A nanobody against an actinomycete nucleotidyltransferase domain

The target was a nucleotidyltransferase domain-containing protein from Actinomycetes.

Target sequence: MTIKHVDQARRLARDRFPDALAVVLAGSTATGRATARSDLDIAALVEDGGETGRETIRFEDRVVELFVHTRAGLVELFAADVAARRAVLQSMYATGLVLVDTNGEAGRARALAEADLRKRTPVPV

Starting nanobody, numbered sequentially along the chain: QVQLVETGGGLVQAGGSLRLSCVASGGISSILAMGWFRQAPGKERDFVAGILWSSGVAYYQDSVKGRFTISRDNAKNTVYLQMNSLKPEDTAVYYCKAVAILEGSGDEPTKVWGRGTLVTVSS

Every structure and binding outcome here was computed, and none was tested by experiment.

We began by changing the nanobody's leucine 32 to isoleucine and valine 99 to isoleucine. Honestly, the prediction looked like a big step backward. Leu32, in CDR1, had rested on the target's Ala83, and Val99, in CDR3, on its Glu76. Now no reliable complex emerged, and neither mutation could be blamed individually.

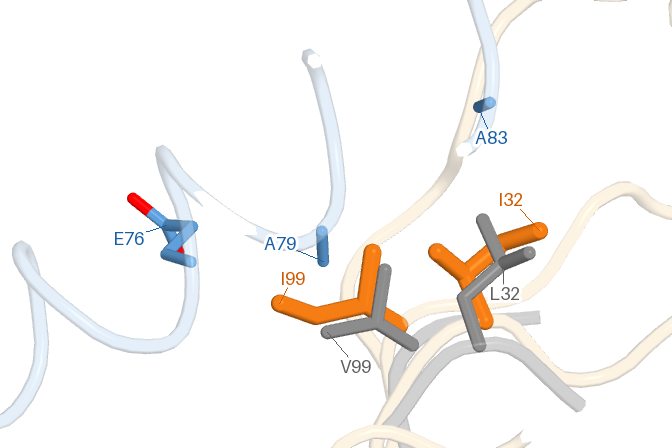
Leucine 32 and valine 99 to isoleucine near target Glu76 and Ala83, with old side chains gray, new ones orange and target residues blue. Only one of the repeated predictions is pictured each time, with dashes for its possible hydrogen bonds; the discussion ignores those that don't recur across predictions.

The next step took valine 99 to phenylalanine. Predicted binding surpassed that of the parent sequence, the best design so far. The ring kept the contact with target Glu76 and reached Ala79 and Ala80, probably covering helix surface that valine was too short to reach. Phe99 was carried forward.

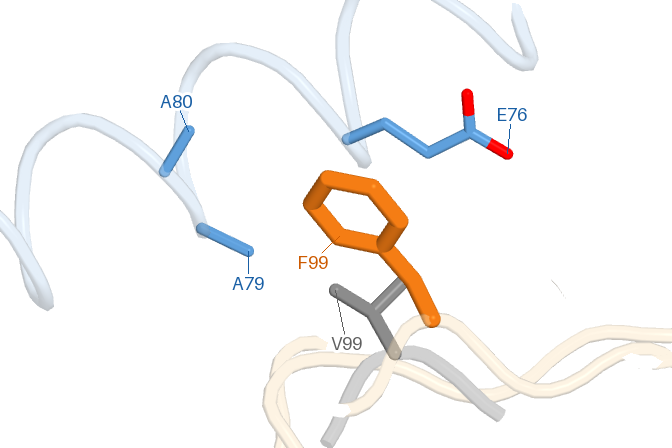
Valine 99 to phenylalanine, with target Glu76, Ala79 and Ala80.

Then came two mutations in CDR2, leucine 52 to phenylalanine and serine 55 to tyrosine. Given these, expected binding was greatly diminished. Leu52 had nestled against target Val75, Phe78, Ala79 and Asp116, while Ser55 hydrogen-bonded to Asp116. The variant had no dependable placement, perhaps because one or both rings crowded the site.

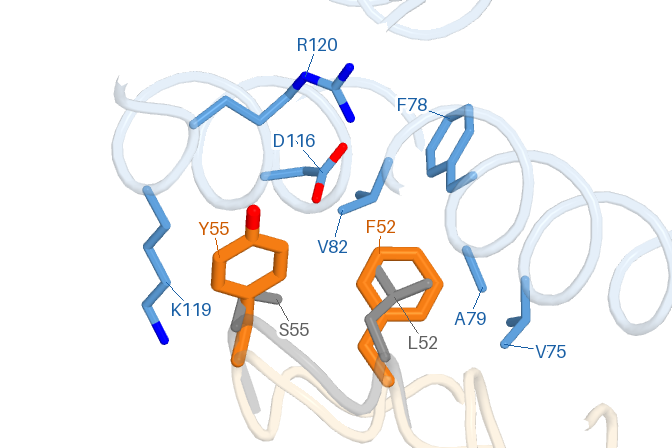
Leucine 52 to phenylalanine and serine 55 to tyrosine, with target Phe78, Asp116 and Lys119.

Changing tyrosine 59 to glutamate made the nanobody bind far worse in the prediction. This CDR2 tyrosine had touched target Arg71, Leu74, Val75, Arg108, Ala109 and Leu112, and hydrogen-bonded to Glu105. Glutamate kept Arg71 and Val75 and formed a salt bridge with Arg108, while the binder's Asp62 switched its bridge from Arg108 to Arg71. A charge pair apparently could not replace the ring's broad packing and hydrogen bond.

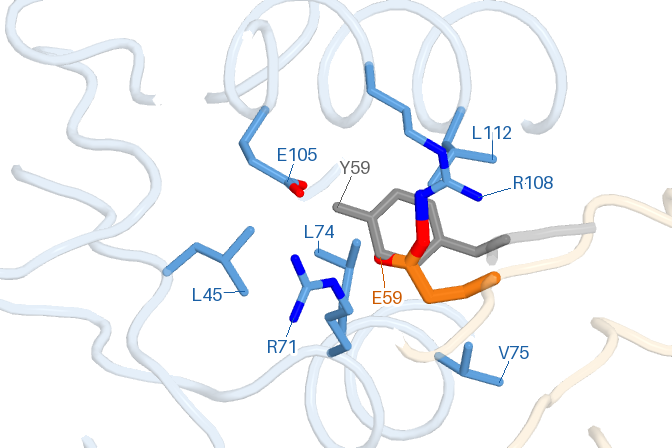
Tyrosine 59 to glutamate, with target Arg71, Val75, Glu105 and Arg108.

We next changed serine 54 to methionine and lysine 97 to valine. Frankly, the computed result looked like a major setback. Ser54 had only grazed target Arg120, whereas Lys97, in CDR3, had a salt bridge with target Glu76. Neither replacement held a lasting contact. The lost bridge was the likelier cause, though the pairing left that unproven.

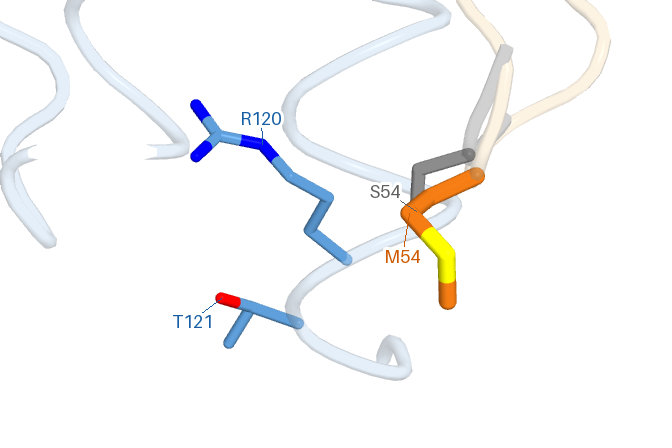
Serine 54 to methionine, with target Arg120 and Thr121.

With phenylalanine 99 changed to serine, predicted binding trailed far behind that of the parent sequence. The small, polar serine let go of target Glu76, Ala79 and Ala80, which supported the idea that this position needed nonpolar reach.

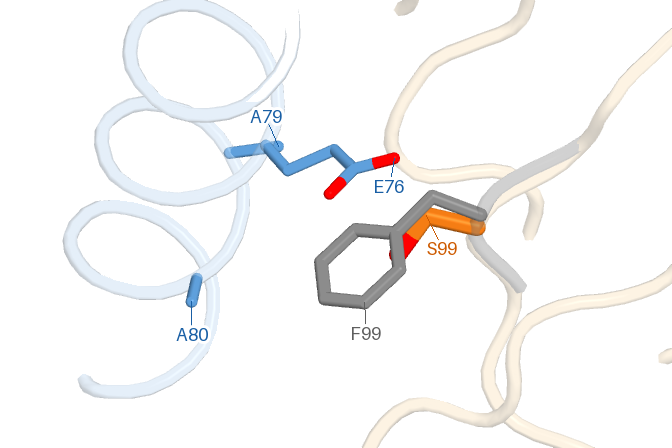
Phenylalanine 99 to serine, with target Glu76, Ala79 and Ala80.

Given leucine 32 to alanine and glycine 50 to leucine, the model expected much weaker binding. Leu32 had touched target Ala83, and Gly50, in CDR2, had just brushed target Val75. No convincing complex remained. Trimming the first could have removed packing, and enlarging the second could have caused a clash.

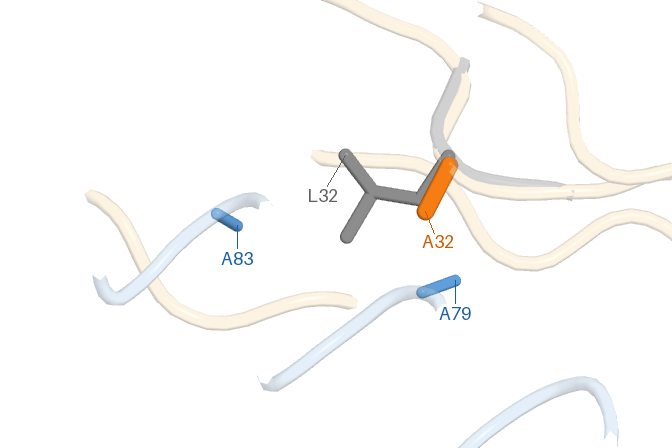
Leucine 32 to alanine, laid onto the earlier pose, with target Ala79 and Ala83.

The following step, leucine 52 to histidine, was predicted to make binding far worse. Leucine's contacts with target Val75, Phe78, Ala79 and Asp116 gave way to an uncertain placement. A flat, polar ring presumably suited this largely greasy patch less than a branched hydrocarbon did.

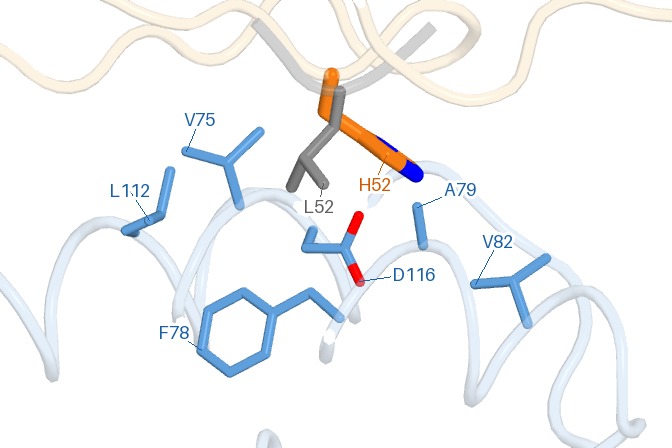
Leucine 52 to histidine, with target Val75, Phe78, Ala79 and Asp116.

Then we changed serine 55 to glycine, and honestly, the prediction looked like a large step backward. Serine had hydrogen-bonded to target Asp116 and leaned on Lys119, while glycine merely skimmed Lys119. Removing the side chain may have both cost contact and loosened the loop.

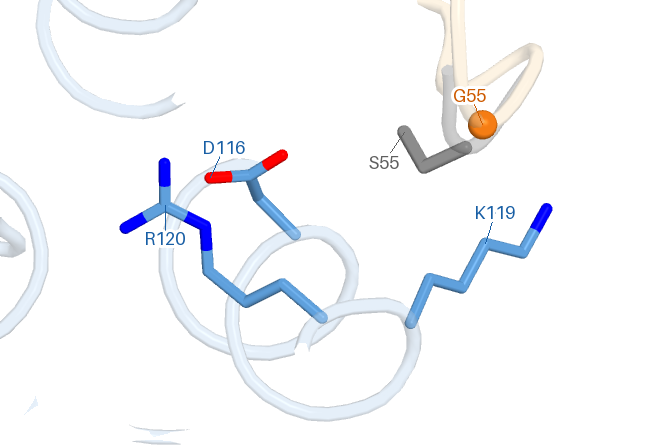
Serine 55 to glycine, with target Asp116, Lys119 and Arg120.

For alanine 58 to methionine, modelled binding trailed that of the parent sequence. Both versions of this CDR2 residue scarcely met target Leu112. The binder's Ser55 gained a backbone hydrogen bond to target Lys119, and its Tyr59 lost touch with target Ala109. Those shifts did not clearly explain the decline.

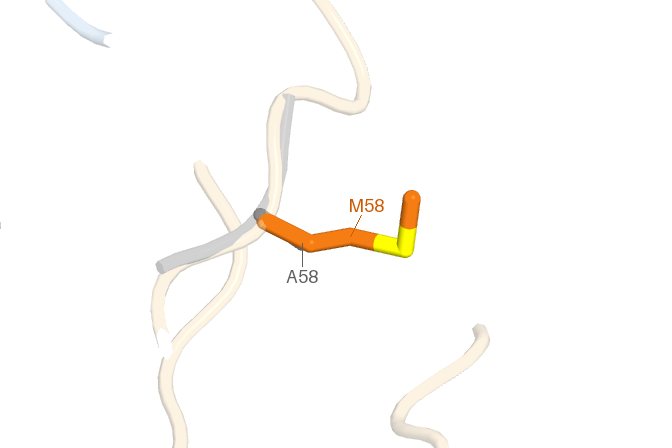
Alanine 58 to methionine, with no target residue close enough to be drawn.

Given leucine 32 to tryptophan, expected binding was sharply diminished. Where leucine had met target Ala83, the variant found no trustworthy arrangement. Every replacement tried here, whether larger, smaller or differently branched, had fared badly, hinting that leucine's shape mattered, although only tryptophan was tried alone.

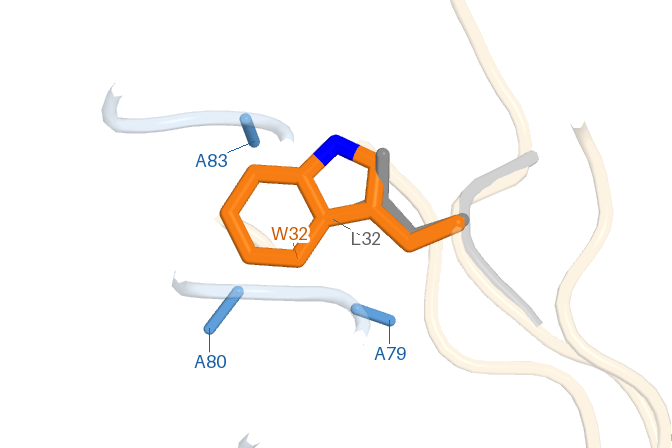
Leucine 32 to tryptophan, laid onto the earlier pose, with target Ala79, Ala80 and Ala83.

Changing phenylalanine 99 to arginine and lysine 111 to aspartate made predicted binding far worse. Phe99 had covered target Glu76, Ala79 and Ala80, and Lys111, also in CDR3, had formed a salt bridge with Glu76. The complex could no longer be placed with assurance. Aspartate might have repelled Glu76, and arginine might have been a poor substitute for the ring.

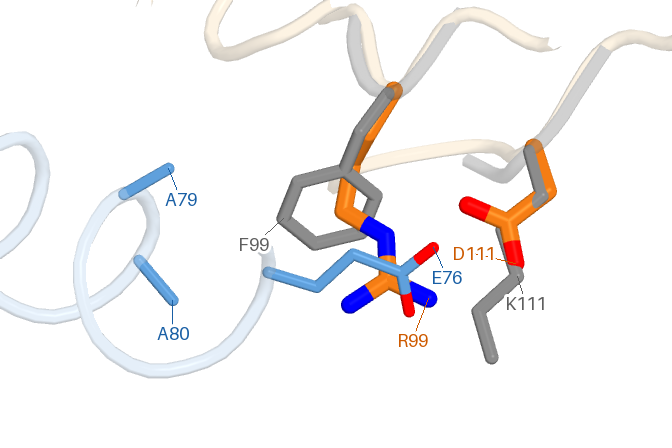
Phenylalanine 99 to arginine and lysine 111 to aspartate, laid onto the earlier pose, with target Glu76, Ala79 and Ala80.

Next were serine 30 to lysine and leucine 52 to isoleucine. Frankly, the computed result looked like an improvement. Position 30, in CDR1, had no lasting contact before or after. Ile52 kept target Phe78, Ala79 and Asp116, and traded Val75 for Leu112. A better hydrophobic fit was plausible, but lysine's share could not be separated out. Both mutations joined the parent sequence.

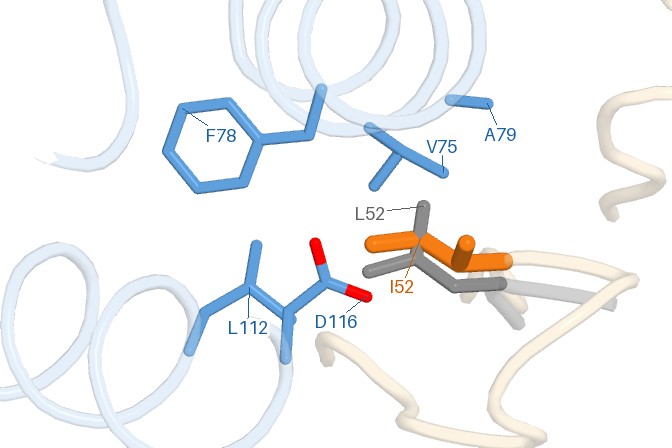
Leucine 52 to isoleucine, with target Val75, Phe78, Ala79, Leu112 and Asp116.

With alanine 33 to valine and lysine 97 to arginine, predicted binding fell far short of the parent sequence's. Ala33, in CDR1, had lightly touched target Val75 and Ala79, and Lys97 had paired with target Glu76. No credible complex formed despite the preserved charge, so added bulk at either position may have been responsible.

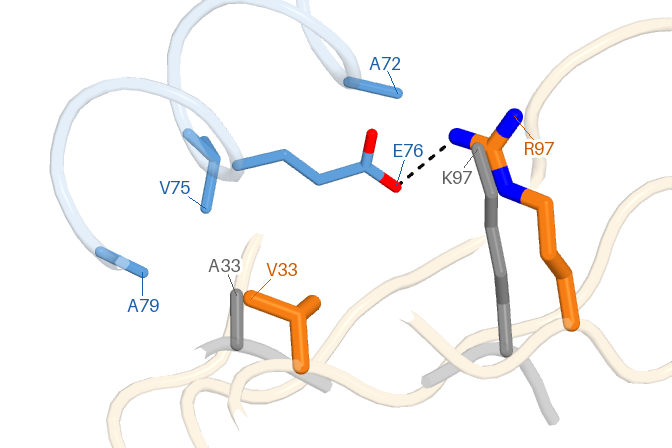
Alanine 33 to valine and lysine 97 to arginine, with target Val75, Glu76 and Ala79.

Given valine 57 to leucine, the model expected improved binding. This CDR2 residue kept target Ala115 and Lys119 and exchanged Leu112 for Asp116. Meanwhile the binder's Ile52 lost its contact with Asp116, and Ser55 its hydrogen bond there. The longer side chain seemed to fit this helix well enough to make that bond dispensable. Leu57 was carried forward.

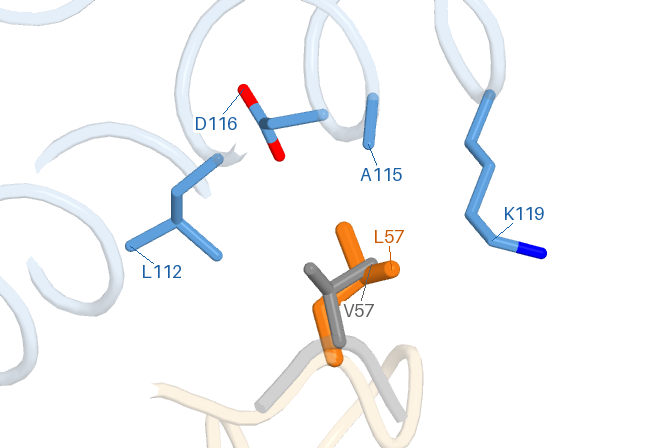
Valine 57 to leucine, with target Leu112, Ala115, Asp116 and Lys119.

Changing glycine 50 to serine and tyrosine 59 to arginine was predicted to make binding far worse. Gly50 had sat just beside target Val75, and Tyr59 had spanned the patch between target Arg71 and Leu112. The resulting placement was unreliable. Arginine would have brought positive charge near target Arg71 and Arg108, though serine could also have crowded the site.

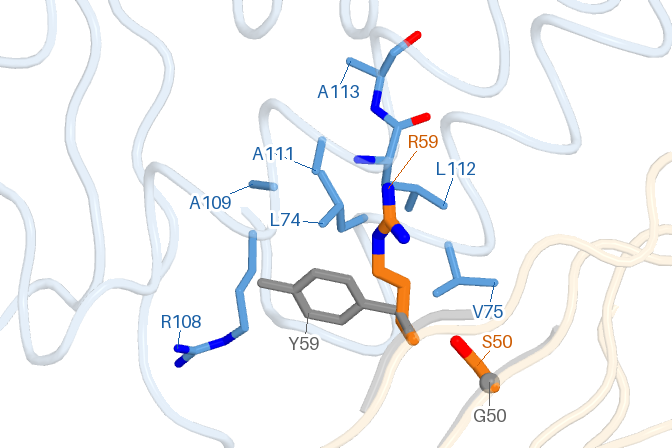
Glycine 50 to serine and tyrosine 59 to arginine, laid onto the earlier pose, with target Leu74, Val75, Arg108 and Leu112.

The best design overall carried Lys30, Ile52, Leu57 and Phe99. Its modelled interface was well defined, and its predicted binding was far better than the starting nanobody's.

Final sequence: QVQLVETGGGLVQAGGSLRLSCVASGGISKILAMGWFRQAPGKERDFVAGIIWSSGLAYYQDSVKGRFTISRDNAKNTVYLQMNSLKPEDTAVYYCKAFAILEGSGDEPTKVWGRGTLVTVSS

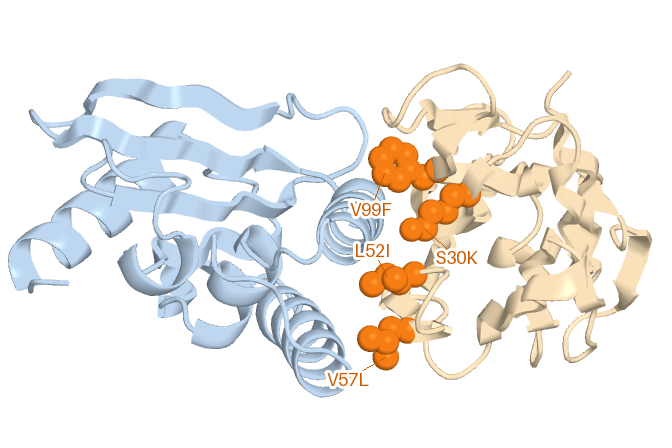
The whole final complex, with the target pale blue, the binder pale orange and side chains that differ from the start as orange spheres.

So what did this target want? The predictions favored nonpolar packing on its helices, supported by salt bridges. The binder's Tyr59 had the broadest contacts, with its ring over target Leu74, Val75 and Leu112 and a hydrogen bond to Glu105. Position 52 favored a branched aliphatic side chain against target Phe78 and Ala79, and position 57 favored leucine along Ala115, Asp116 and Lys119, with serine retained at binder position 55. Phenylalanine was preferred at 99, although in the final model its only steady partner was target Glu76.

That glutamate also paired with the binder's Lys97 and Lys111. In the framework, Asp62 paired with target Arg108, Gln61 hydrogen-bonded to target Arg71, and Phe37 and Phe47 rested on target Ala72, though none of these four binder residues was mutated.

The predictions argued against a charge at binder position 59, a ring at 52, shrinking 55 or 99, methionine at 58, and replacing Leu32. On evidence from paired mutations only, they also favored keeping both CDR3 lysines and leaving Ala33 and Gly50 small.